The most distinctive residue at this site is a serine that sits just after an aspartate, at the start of a helix. The target is a bacterial carrier domain-containing protein, and in carrier domains such a serine typically holds the phosphopantetheine arm.

Target sequence: MNLRETTLAAIAKVSKVDVVGIRPDMDLVADLGFDSAKALELLVELEEALGIEISDEQAARLNSVGDILAIVDGM

Starting minibinder, 70 residues: MSPSERERRRERRLRKLAWLDIDQRDFEVTMKRLKRDPAGFTRAELERMERDFYRQQRESREFLREELAQ

Predicted structure:
């Protein structure tokens, strides 16, 4: 599985939304129902699955699925 | 996962637990202020914000504690 697919799978796993229904323009809070606890779970899942560290500053800028995908696109 | 990667991951989780304490302190200062001067929030809205915040705090701490127990 490539990094993009891995990222979408992590979002699907934490949000409990089928991966086929996840689109880049979706807002994590408004469209996928994230709160702070779910956001923490996602960050941990992403760091583990991608082998990266996401700073609190970077995390604060993540509002959409596309914002998260941009992290892996810069890898 | 290498032992050093596991140790660094553990340290990040411990740091996040410490940051949850700071976030809670900041929230409690803000909520105390809003209870005196609601800025347009109703009492019911403030109570919901409080319940949601503490639920999320509890869930985040439980999650991190489980991660650290692995």

That serine is target S36. Its helix continues through A37, L40, E41, V44, E47 and E48, with the acidic D35, E53 and D56 nearby. The binder faces this surface with two helices. Below is a ranked series of mutants, each compared with the best so far, which I call the working design. All structures and outcomes are computed predictions, and none has been measured.

## Mutant 1: position 67

Replacing E with Q at position 67 in the binder is predicted to strengthen binding. On the second helix, E67 rests against target V44 but puts its negative charge near target E48. Glutamine is about the same size and keeps the V44 contact, so the gain probably comes from removing the repulsion. Q67 joins the working design.

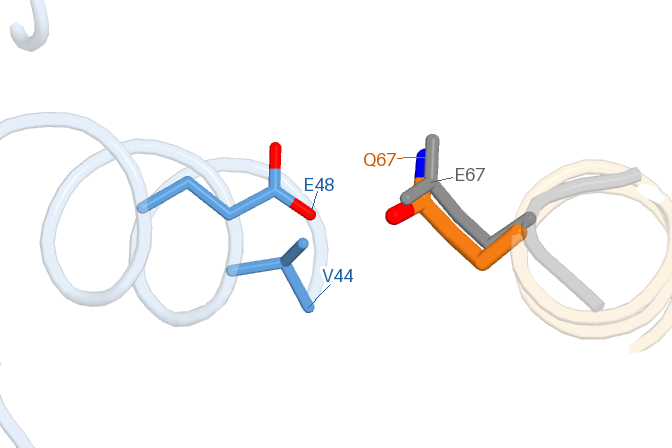
E to Q at position 67, with the old side chain in gray, the new one in orange, and target V44 and E48 in blue. The close-ups each come from a single predicted structure, whose polar contacts are dashed; the text goes by what most predictions agree on, which may be fewer bonds.

## Mutant 2: position 19

The mutant with W to K at position 19 should bind more avidly than the working design, by prediction. Neither side chain at this first-helix position holds a steady target contact, although binder R13 gains a salt bridge to target E48. Extra positive charge may suit an acidic target, but the local contacts don't explain the result. K19 is carried forward.

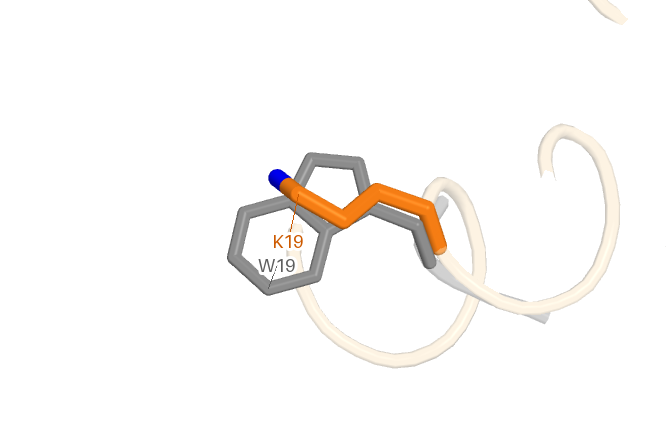
W to K at position 19, with no target residue near enough to draw.

## Mutant 3: position 60

The binder takes S to K at position 60, and the predicted outcome is a steep decline in binding. S60, on the second helix, only grazes target S36, A37 and L40. With lysine there, the complex cannot be placed reliably, which suggests too little room for a long side chain. S60 stays.

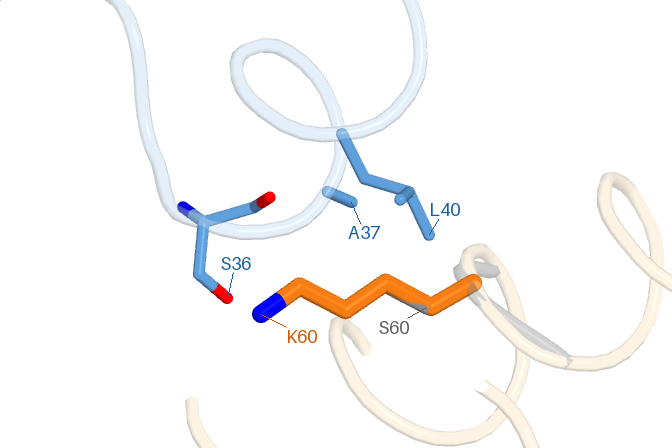
S to K at position 60, overlaid on the earlier pose beside target S36, A37 and L40.

## Mutant 4: position 59

Changing E to K at position 59 leaves predicted binding about as it is. E59, on the second helix, lies near the like-charged target D35, whereas lysine leans on target A37. Elsewhere, binder K16 gains contact with target V44 and binder R55 loses its salt bridge to D35. These effects may cancel, and the working design keeps E59.

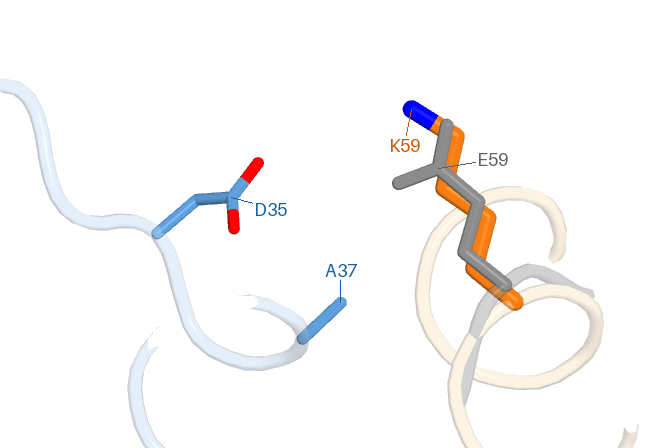
E to K at position 59, with target D35 and A37.

## Mutant 5: position 56

The mutant with Q to K at position 56 is expected to bind far less avidly. Binder Q56, on the second helix, lies against target D35 and hydrogen bonds to the backbone and side chain of target S36. Lysine still touches D35 but forms no salt bridge and gives up the S36 bonds. It may be bringing a poorly compensated charge into the interface, and it is dropped.

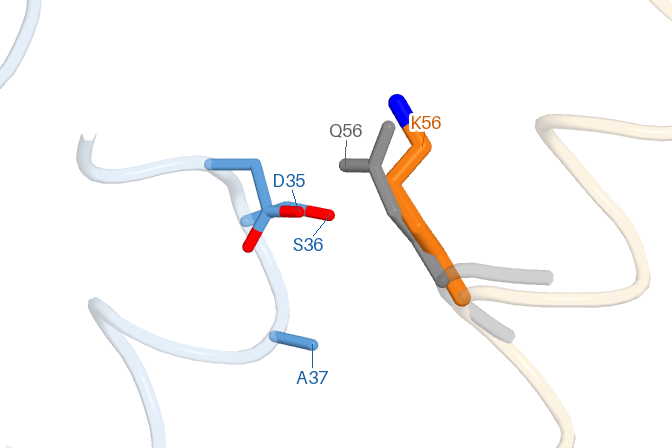
Q to K at position 56, with target D35, S36 and A37.

## Mutant 6: position 56

The replacement is Q to D at position 56, and the computed outcome is a decline in binding. Aspartate touches target S36 without glutamine's hydrogen bonds and sets a negative charge beside target D35. Binder R55 also loses its salt bridge to D35. Repulsion is a likely contributor, and Q56 stays.

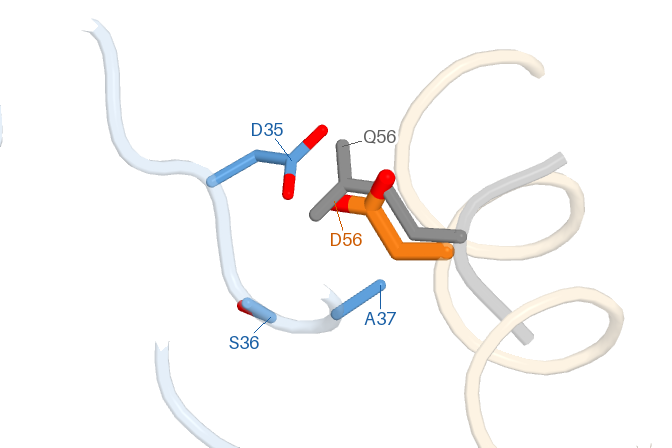
Q to D at position 56, beside target D35, S36 and A37.

## Mutant 7: position 12

Changing R to L at position 12 greatly weakens predicted binding. From the first helix, R12 forms salt bridges with target E47 and E53 and lies along E53. Leucine has neither the charge nor the reach for that pairing, which may be why no dependable binding mode emerges. R12 is kept.

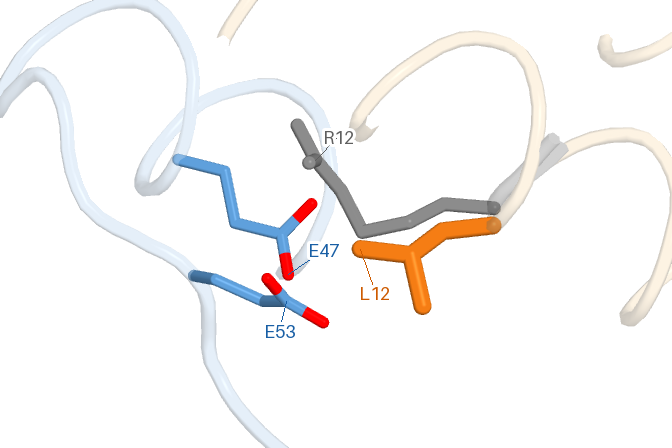
R to L at position 12, overlaid on the earlier pose with target E47 and E53.

## Mutant 8: position 60

The mutant with S to Y at position 60 is predicted to bind much less avidly than the working design. Serine sits lightly against target S36, A37 and L40, while tyrosine leaves the binder's placement uncertain. A neutral ring fares as badly as lysine, pointing to size as the shared problem. Tyrosine is set aside.

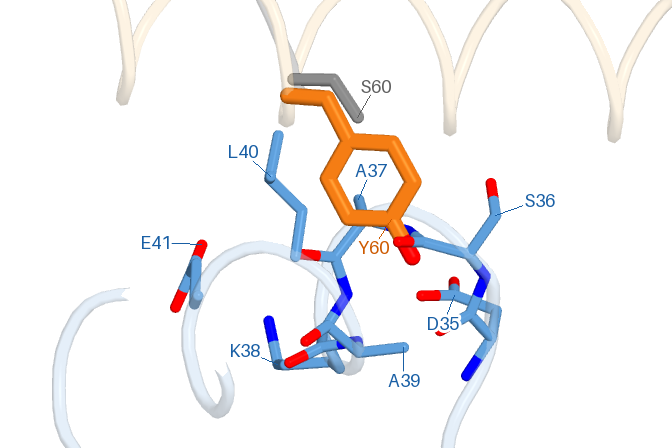
S to Y at position 60, overlaid on the earlier pose along target D35 through E41.

## Mutant 9: position 13

The binder takes R to L at position 13, and the predicted outcome is a large improvement in binding. This first-helix residue trades a salt bridge with target E48 for nonpolar contact with target V44. Binder K16 now also reaches V44, and binder K19 meets target D56. Exposed salt bridges compete with water, so covering the valine is plausibly worth more than the lost charge pair. L13 enters the working design.

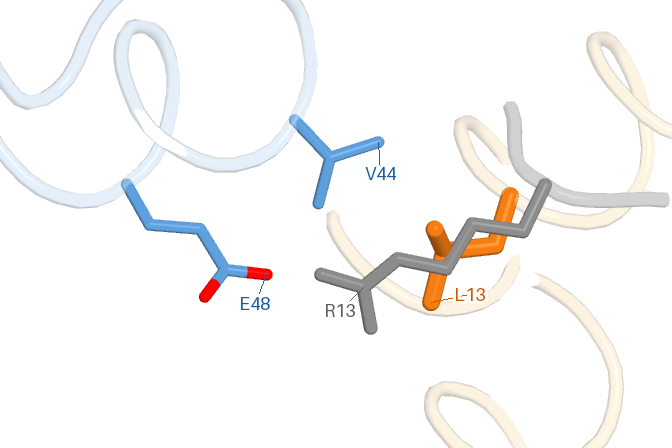
R to L at position 13, with target V44 and E48.

## Mutant 10: position 16

Changing K to E at position 16 is predicted to weaken binding severely. K16, on the first helix, lays its hydrocarbon stem across target L40 and V44 while its amine pairs with target E47. The mutant yields no trustworthy complex, probably because glutamate turns that attraction into repulsion and offers a shorter stem. K16 remains.

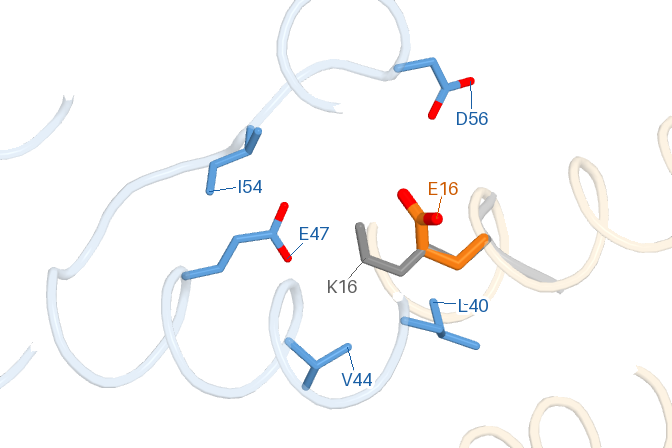
K to E at position 16, overlaid on the earlier pose with target L40, V44, E47, I54 and D56.

## Mutant 11: position 56

The mutant with Q to T at position 56 is expected to bind about as well as the working design. Threonine keeps the contact with target D35 and the hydrogen bond to the target S36 side chain, but loses the bond to its backbone. A smaller neutral residue seems sufficient, though with no clear gain Q56 stays.

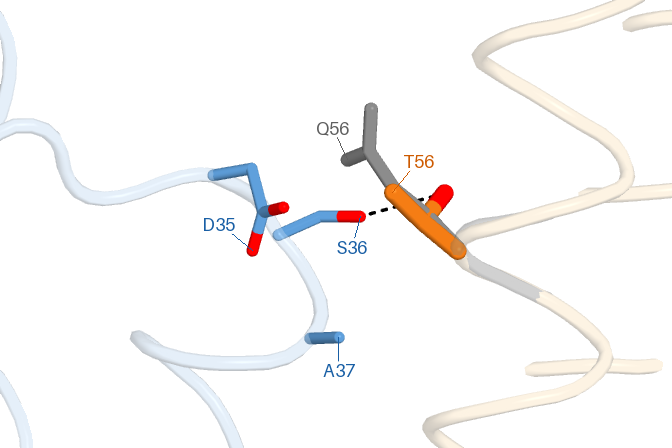
Q to T at position 56, with target D35, S36 and A37.

## Mutant 12: position 19

The replacement is K to R at position 19, and the computed outcome is essentially no change in binding. Lysine rests against target D56, and arginine makes a salt bridge with it. Both are positive, so the closer pairing may add little to an attraction already present. K19 is retained.

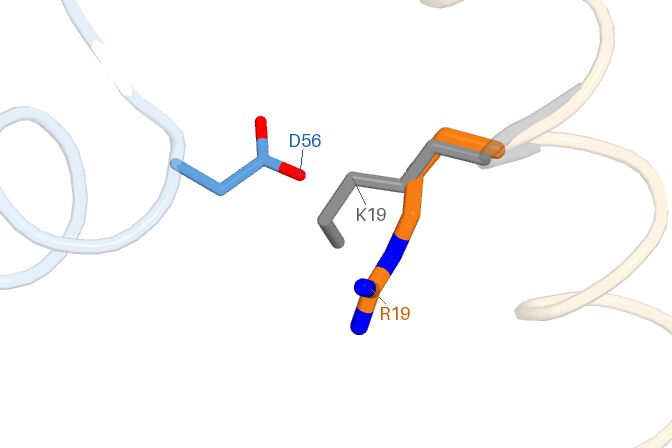
K to R at position 19, beside target D56.

## Mutant 13: position 63

Changing F to Y at position 63 leaves modelled binding much the same. F63, on the second helix, covers target L40, E41 and V44. Tyrosine keeps E41 and V44 but loses L40. The shared aromatic ring appears to do most of the work, and the working design keeps F63.

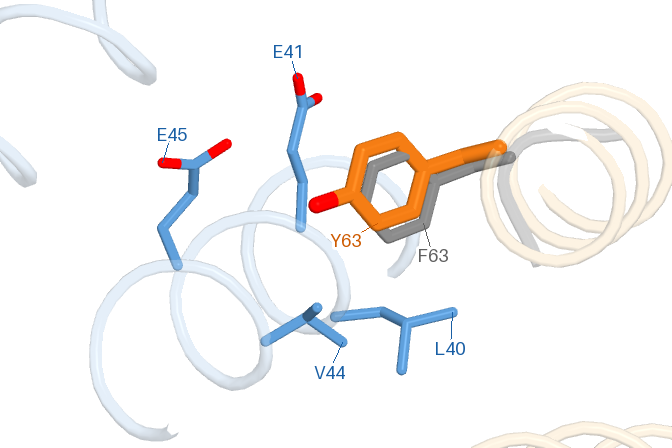
F to Y at position 63, with target L40, E41, V44 and E45.

## Mutant 14: position 9

The mutant with R to W at position 9 is predicted to bind far less avidly. R9, on the first helix, lies against target E48 and forms a salt bridge with it. With tryptophan there is no convincing docked arrangement. Lost charge, added bulk or both could be responsible, and R9 stays.

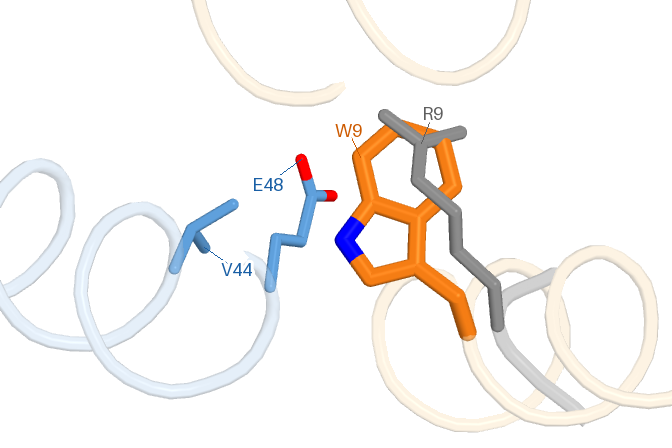
R to W at position 9, overlaid on the earlier pose with target V44 and E48.

## Mutant 15: position 64

The binder takes L to K at position 64, and the expected outcome is a sharp decline in binding. L64, on the second helix, makes a hydrophobic contact with target L40. The lysine version cannot be positioned with confidence, likely because burying a charge against a leucine is costly. L64 is kept.

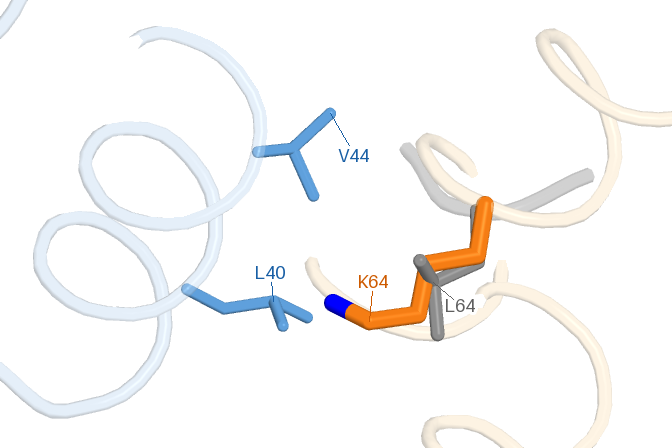
L to K at position 64, overlaid on the earlier pose with target L40 and V44.

## Mutant 16: position 56

Changing Q to M at position 56 leaves predicted binding roughly where it is. Methionine nestles against target D35 and S36 without glutamine's hydrogen bonds, so those bonds look replaceable. Neutrality may matter more here, although the charged replacements are compared on a design that lacks L13. Q56 remains.

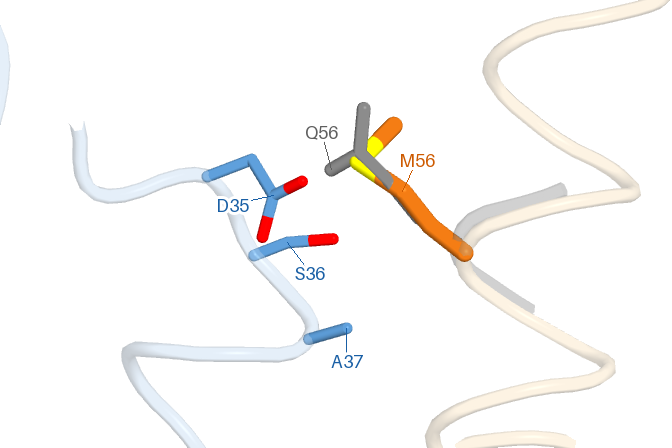
Q to M at position 56, with target D35, S36 and A37.

## Mutant 17: position 60

The mutant with S to F at position 60 is expected to bind much less avidly. The ring presses on target S36, A37 and L40, which serine only brushes, and binder Q56 gains packing against S36. However, binder K16 loses target L40, and binder R55 and Q56 lose target D35. The bulk seems to disturb the surrounding fit, and S60 stays.

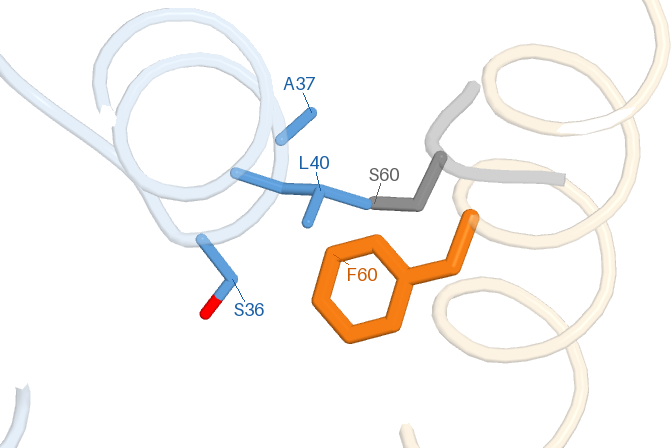
S to F at position 60, with target S36, A37 and L40.

## Mutant 18: position 12

The replacement is R to H at position 12, and the predicted outcome is a decline in binding. Histidine touches target E47 and E53, but a hydrogen bond takes the place of arginine's salt bridge to E47. Binder R9 also loses packing against target E48, as does binder K16 against target L40. Shorter and mostly neutral, histidine seems only a partial substitute. R12 is retained.

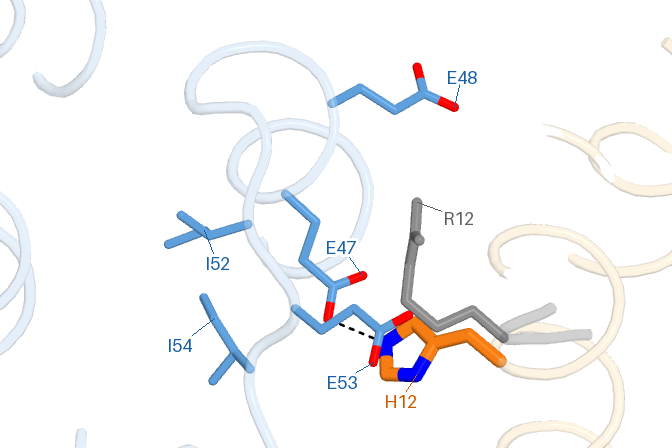
R to H at position 12, with target E47, E48, I52, E53 and I54.

## Mutant 19: position 63

Changing F to N at position 63 is predicted to weaken binding greatly. The ring that covers target L40, E41 and V44 is gone, and no reliable complex is modelled. Since tyrosine is tolerated, the likely trouble is that asparagine is too small and polar for this patch. F63 stays.

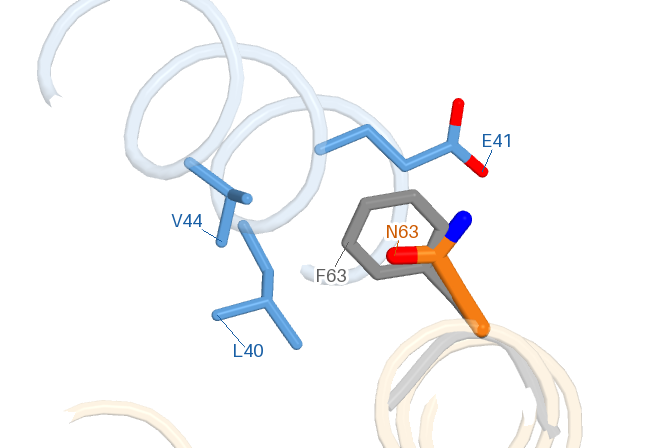
F to N at position 63, overlaid on the earlier pose with target L40, E41 and V44.

## The resulting design

The best design overall carries E to Q at position 67, W to K at position 19 and R to L at position 13. Its predicted binding is far better than that of the start, and its interface is modelled with confidence.

Final sequence: MSPSERERRRERLLRKLAKLDIDQRDFEVTMKRLKRDPAGFTRAELERMERDFYRQQRESREFLREQLAQ

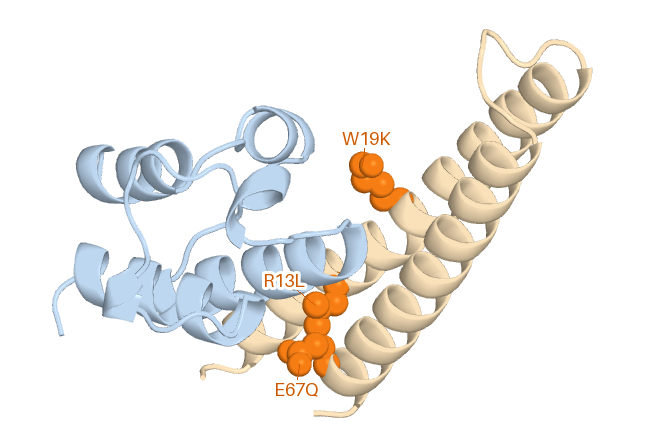
The whole final complex, with the target in pale blue, the binder in pale orange and the side chains that differ from the start as orange spheres.

## What this target wants

The predictions favor nonpolar cover over target L40 and V44. On the binder, that means leucine at positions 13 and 64 and an aromatic ring, F or Y, at 63. Around that patch they favor long, positive side chains: binder R9 facing target E48, R12 facing E47 and E53, and K16 crossing the patch to reach E47. Binder R15 and R55 also pair with target E53 and D35, respectively, but neither is varied here. Either K or R serves at position 19.

Near target S36, the predictions favor a small residue at binder position 60 and a neutral one, such as Q, T or M, at binder position 56. They disfavor bulk at 60, either charge at 56, acids at 16 or 67, lysine at 64, a small polar residue at 63, and losing the arginines at 9 or 12. Positive charge does not help everywhere on this acidic target: it brings no clear predicted gain at 59, and at 13 a leucine against target V44 is predicted to do far better than an arginine.